The target was a GAF domain-containing protein from Staphylococcus.

Target sequence: MNSVVATGYFNYQAALEEIREEEQFDFAAIALPEDDSHSAVIKWRHASGNLNNRYQLIVLRPGKGLAGLVIRTGSRMIIDDVNTVLSPNDKLSYPIVLSESLTAMVAIPLWHDNRVYGALLLGQRNGRPLPEGSEEIRINHRLGSFRDEIN

Starting minibinder sequence: RRRRRERLAVRAKGNFGAAVEEAARLSRRANPRTREGLTVADVEAEIQYPDGTTRAITIRLVQRRDRQ

Predicted structure:
């Protein structure tokens, strides 16, 4: 499997916008590795509701950043209040949180063929709470061939 | 319809990322032989930073149960 299969023939931007709106989030983004190599850097390839285009400048080494953690652990992370969970110094390691001013978030692993291939980030600003059921948000059949961990 | 929830207490040195990785590791070991299912963990973590300060946090993790 490679990045072309995951991204090349599906309109991820439109799907991401639909998910953000349907799930009622201020921000959404998809992070994918640059290629299939073990050492590939991770980039935020699509965003919706973004404040600007700075997300395009973020380059994450494997295991680094919010996306790197999700991909490495295969874990959906639910953070109701960024400011109580991340110290100011922690935030320096999670530039998407800073650049998009996120105050709450859900980060969801994107599975393909029993491998975590990327991450979906859904975020809120200004203290807006996460919708109820954030641990149950499904992505199956909404983002091309990617599946969530709930199955 | 009820999801099983674990409560995990985690101590980590370094930073938030270390706490998440340790929590994911502990949660996964709870039932390493299960073919399917999810672990939903309410994680209470104490993080010891390099400057000697500590921070107590709460996060929630959801993961597929893996065989190892």

All structures and binding changes described here were predicted by computation, and none was confirmed by measurement.

Round 1 made R60→L and V62→E in the binder's third strand. R60 had formed backbone hydrogen bonds with target I78 and a salt bridge with target E135, while V62 paired with target R76 and touched E135 and E149. Binding was predicted to worsen sharply. E62 gained a salt bridge to R76, but L60 lost both its backbone pairing and its salt bridge. Fraying of the strand pairing was a plausible cause.

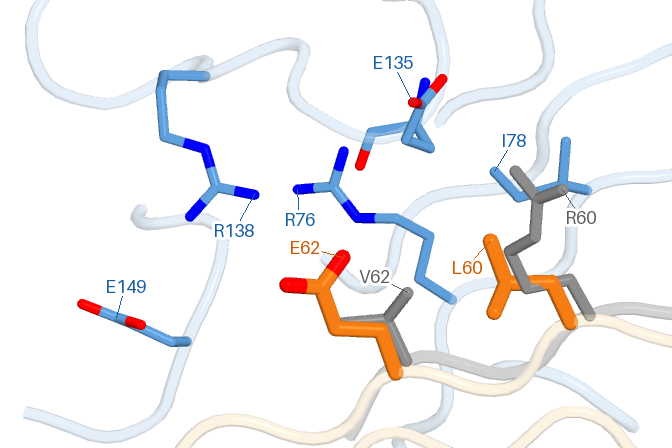
V62→E and R60→L near target R76, I78 and E135, with old side chains gray, new ones orange and target residues blue. The close-ups each come from a single predicted structure, whose polar contacts are dashed; the text goes by what most predictions agree on, which may be fewer bonds.

Round 2 combined R60→E, at the same I78 and E135 contact, with Q63→K, replacing a hydrogen bond partner of target S75. Relative to the running best, the pair probably bound far worse. E60 merely rested against I78, and K63 made no lasting contact. The acidic surface around E135 seemed to favor arginine, though neither round changed R60 alone.

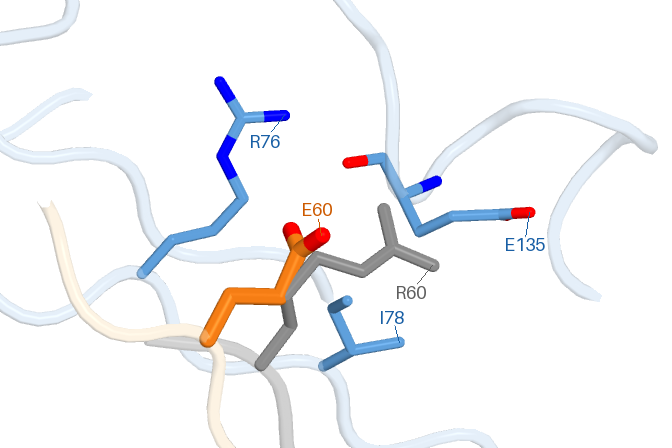
R60→E near target R76, I78 and E135, with the old binder overlaid on the new pose.

Round 3 introduced R55→Q and R64→H. R55 had hydrogen-bonded to the backbone of target N83 and T84, and R64 had lain against target W111 and E149. The modelled interface became much weaker. The binder shifted, Q55 bonded to target D81 and N83, and H64 kept E149 but left W111. The shorter side chains may have failed to anchor the strand's ends.

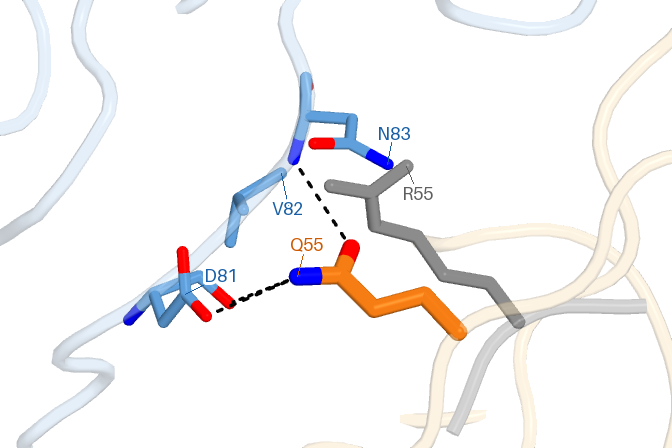
R55→Q near target D81, V82 and N83, with the old binder overlaid on the new pose.

Round 4 tried R3→H, at a salt bridge to target E136, and R28→L, at a hydrogen bond to the backbone of target T73. Predicted affinity stayed about level, and the running best was kept. H3 still touched E136, but both polar links disappeared, suggesting that they contributed little.

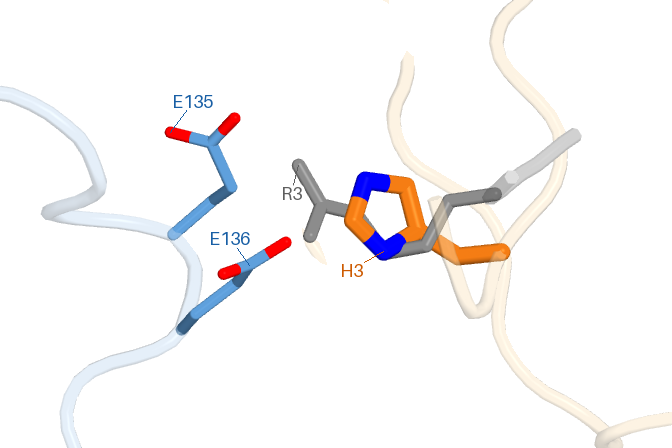
R3→H beside target E135 and E136.

Round 5 made P32→A in the binder's first helix and Q68→D at its tail, neither position having a steady contact. The running best was outperformed in the prediction, and both mutations were carried forward. The new residues also stayed clear of the target, although binder V40 now touched target E135. Alanine generally suits a helix better than proline, but the contacts did not establish a cause.

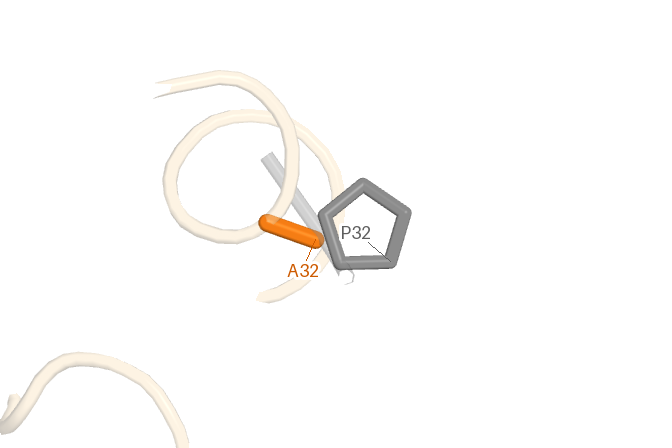
P32→A, with no target residue close enough to draw.

Round 6 paired R1→M, at the free amino terminus, with Q63→H, at the contact with target S75. Engineered into the running best, these mutations roughly preserved predicted binding and were not retained. The pose shifted and M1 stayed free, but H63 kept the hydrogen bond that lysine had lost, so histidine appeared an adequate substitute.

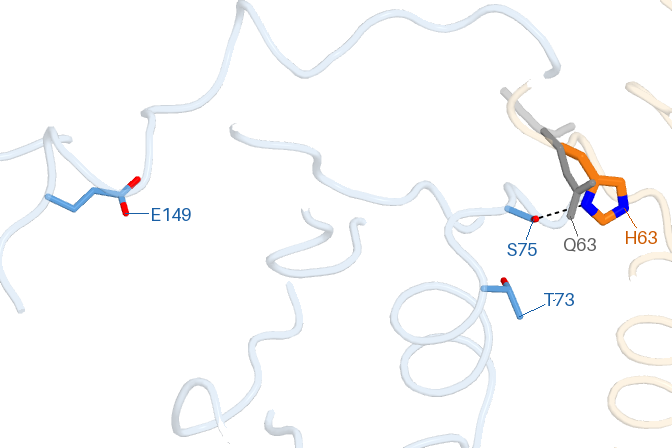
Q63→H near target T73, S75 and E149.

Round 7 brought I59→V and R64→N. I59 had rested against target V85, while R64 in the running best touched target W111 and E149 and hydrogen-bonded to N114, despite the like charge of nearby target R147. Computed binding worsened greatly. The binder moved, V59 met target I79 instead, and N64 lost its partners. Either shortening could have loosened the strand's fit.

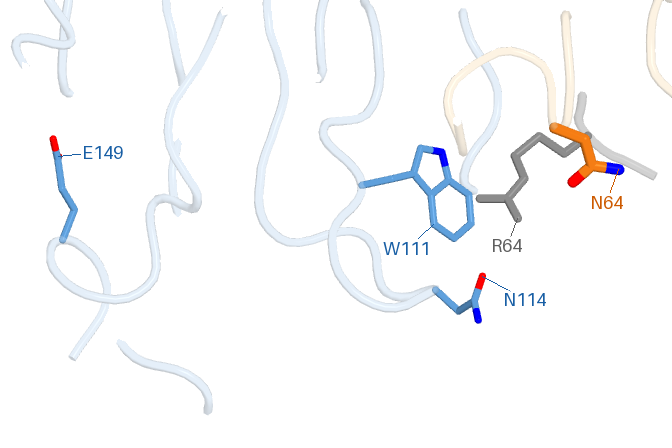
R64→N near target W111, N114 and E149.

Round 8 made A24→M, where the binder's helix met target T73, and R55→D, at the bonds to the N83 and T84 backbone. The variant probably bound far worse than the running best. It could not be placed reliably on the target, so its contacts were unknown. Methionine might have crowded T73, and aspartate cannot donate hydrogen bonds to backbone carbonyls as arginine does.

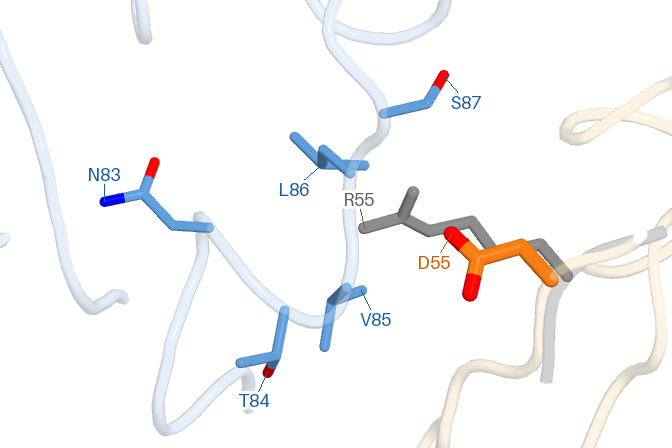
R55→D near target N83, T84 and S87, with the variant overlaid on the earlier design's pose.

Round 9 tested R1→V and L38→F, at positions with no persistent contact in the running best. The modelled interface became neither clearly stronger nor weaker, and both were set aside. V1 only grazed target R138 and F38 found no partner, so the added hydrophobic surface apparently went unused.

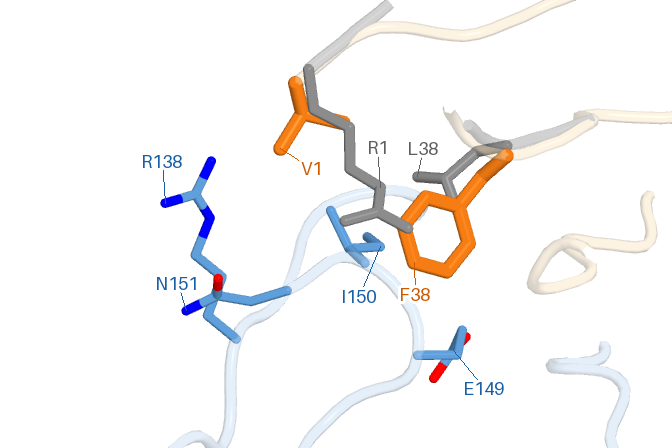
R1→V and L38→F, with target R138, E149, I150 and N151.

Round 10 combined N15→H and L61→W. N15 had brushed target D90, and L61 had sat against target M77. Predicted affinity fell steeply. H15 still only brushed D90, whereas W61 lay against target S75 instead of M77, and binder I59 lost target V85. The indole was possibly too bulky for the space that leucine filled.

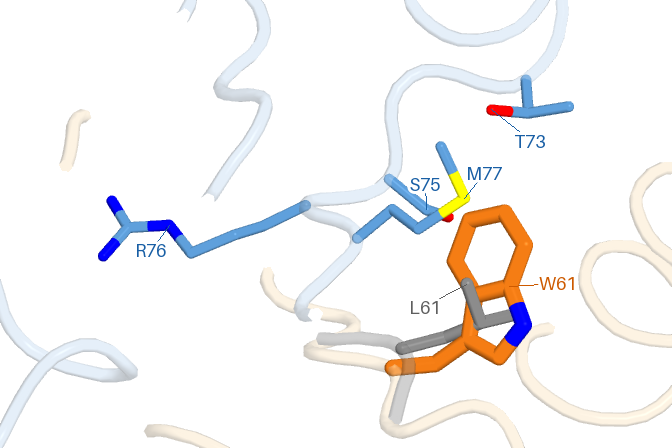
L61→W near target T73, S75, R76 and M77.

Round 11 returned to R55→Q, at the N83 and T84 backbone contact, now with R67→D in the unengaged tail. The running best remained the better predicted binder. D67 formed a salt bridge with target R138, but Q55 again turned to target D81 and N83, and the shifted binder lost F16's contact with target V85. This recurrence suggested that R55 helped set the pose.

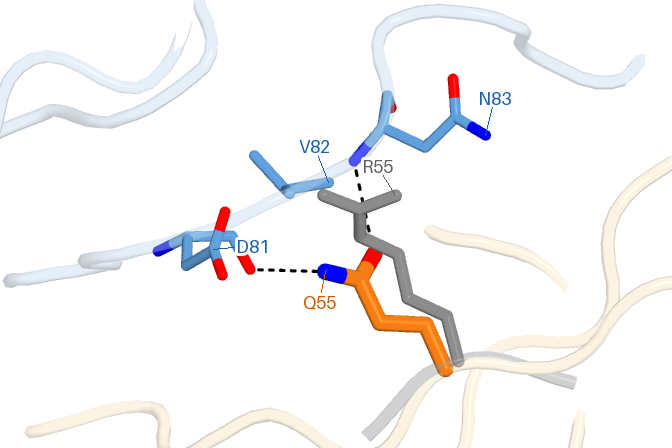
R55→Q near target D81, V82 and N83, with the old binder overlaid on the new pose.

Round 12 made V62→I, beside target R76 and E135, and R64→M, beside target W111, N114 and E149. Together they greatly loosened predicted binding. I62 kept its backbone pairing and added target I78, but M64 only skimmed R76, and the pose changed. As methionine is also long, arginine's charged, hydrogen-bonding tip probably mattered as well as its reach, although V62→I could have contributed.

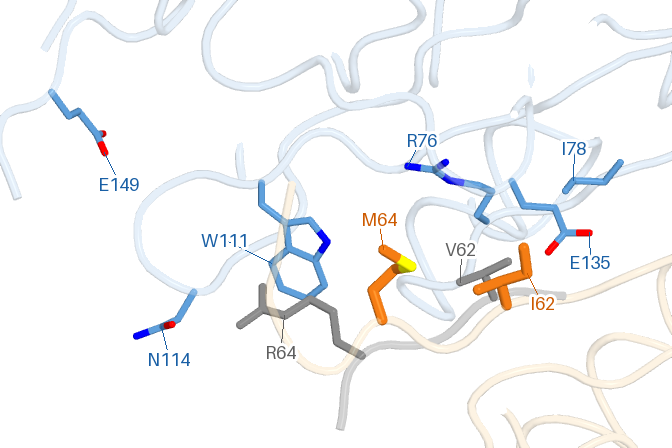
V62→I and R64→M near target R76, I78, W111, N114 and E135.

Round 13 joined R1→K, at the free terminus, with R55→H, against target N83, T84 and S87. Binding worsened markedly in the prediction. K1 made no lasting contact, and H55 kept only the bond to T84. Since position 1 had tolerated other residues, the loss of R55's long, multiple-donor side chain was the likelier cause.

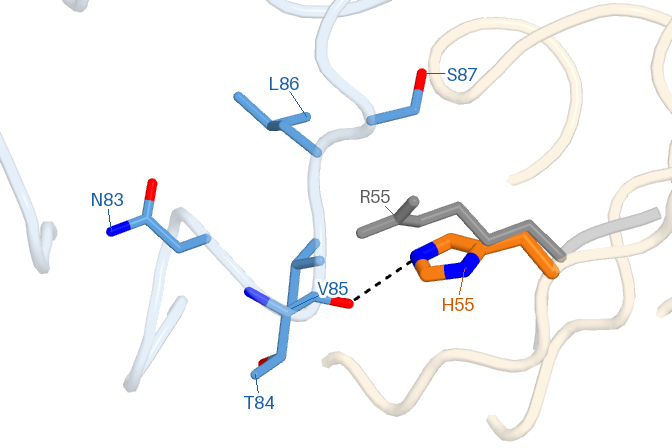
R55→H near target N83, T84 and S87.

Round 14 introduced F16→K and, in the unengaged tail, R67→W. F16 had nestled among target I79, V85, L86, D90 and Y94. Relative to the running best, the variant probably bound much worse. No trustworthy placement emerged. Forcing a charge into this largely hydrophobic patch was a likely cause, though tryptophan's share was unknown.

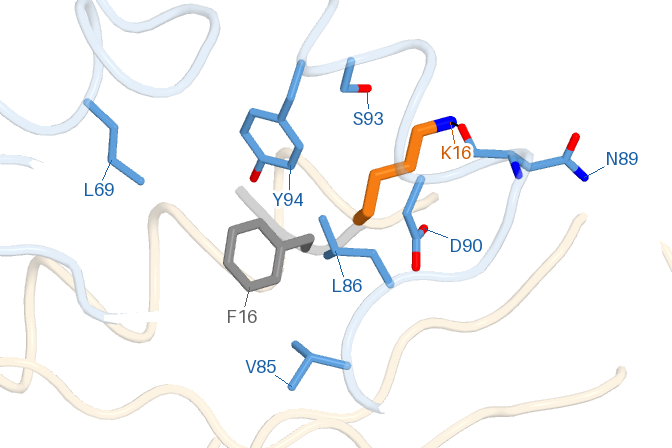
F16→K near target L69, V85, L86, D90 and Y94.

Round 15 tried E21→I and Y49→L. E21 had touched target L69 and formed a salt bridge with target R72, and Y49 had hydrogen-bonded to target D90. The computed interface stayed about as strong, and the running best stood. I21 lay against L69 and R72, while L49 lost contact. Hydrophobic packing may have compensated, or the polar links may have mattered little.

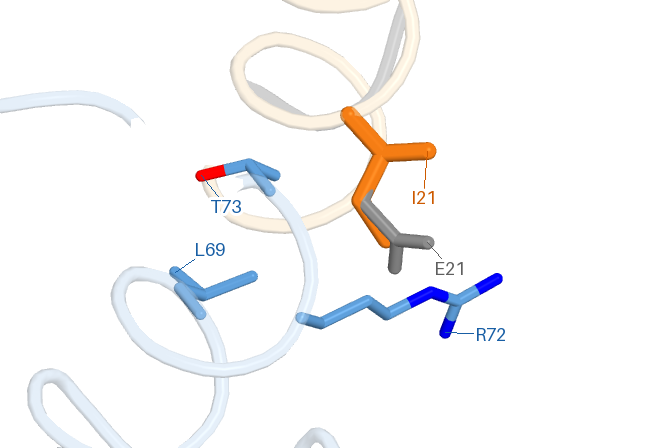
E21→I near target L69, R72 and T73.

Round 16 made R28→K, at the bond to target T73's backbone, and R67→Y in the tail. Predicted affinity remained roughly level, so neither was adopted. K28 preserved the hydrogen bond and Y67 reached target W111, a contact perhaps too peripheral to help.

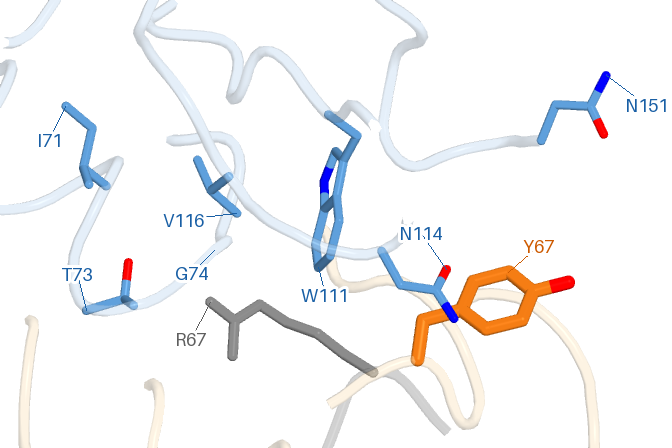
R67→Y near target W111, N114 and V116.

Round 17 paired T58→V, which replaced a residue only grazing target V85, with R67→D in the free tail. The running best was predicted to remain the better binder. The pose shifted, yet V58 still grazed V85 and D67 found no partner. Both variants carrying D67 had fared worse, but these contacts did not explain why.

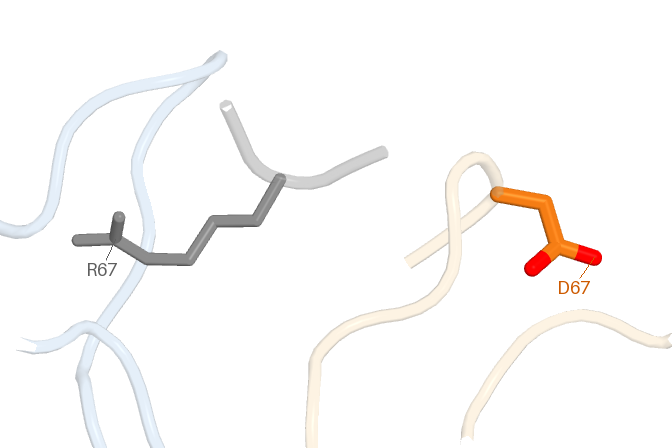
R67→D with the old binder overlaid on the new pose and no target residue close enough to draw.

Round 18 combined G14→D, in a loop without steady target contact, and T58→S, at the glancing contact with target V85. These mutations tightened predicted binding and were carried forward. D14 remained free and S58 still only brushed V85, while binder L38 gained target E149 and binder Y49 gained target S87. The benefit was presumably indirect and could not be assigned to either mutation.

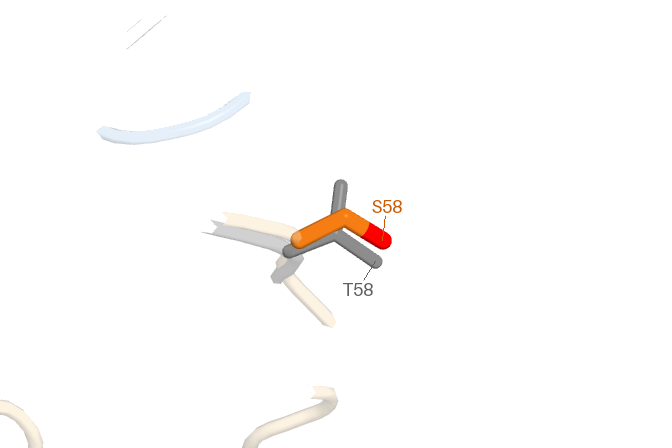
T58→S, with no target residue close enough to draw.

The overall best carried G14→D, P32→A, T58→S and Q68→D. It was predicted to bind better than the starting design, with a confidently modelled interface.

Final sequence: RRRRRERLAVRAKDNFGAAVEEAARLSRRANARTREGLTVADVEAEIQYPDGTTRAISIRLVQRRDRD

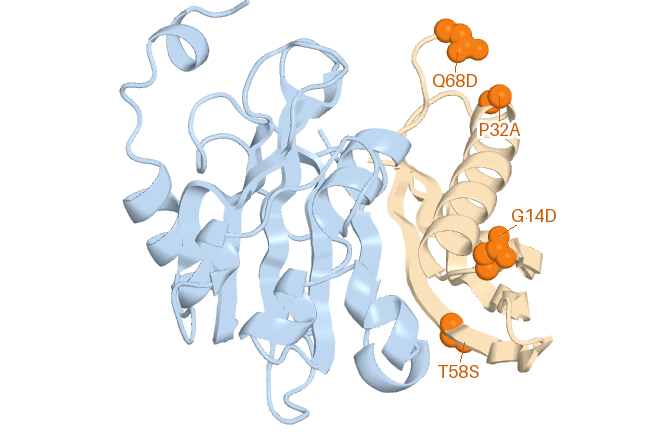
The whole final complex, with the target pale blue, the binder pale orange and side chains differing from the start as orange spheres.

Although every mutation was tested in a pair, the predictions favored a consistent arrangement. The binder's third strand paired with target R76 and I78 through V62 and R60, with compact valine at 62 and arginine at 60 reaching target D80 and E135. Arginine was also favored at binder position 55, against the target backbone around T84, and at 64, beside target W111, N114 and E149. Hydrophobic contact came from the aromatic binder F16 among target I79, V85, L86 and Y94, from binder I57 and I59 against V85, and from binder V20 and L61 against target M77.

The predictions disfavored variants that replaced those arginines, put a charge at 16 or 62, added bulk at 24 or 61, or placed aspartate at 67. Binder positions 1, 3, 21, 28, 38 and 49 tolerated the changes tried, and 63 accepted a histidine that kept its bond to target S75. The predicted gains came from leaving the central contacts intact and changing residues that had little or no contact with the target.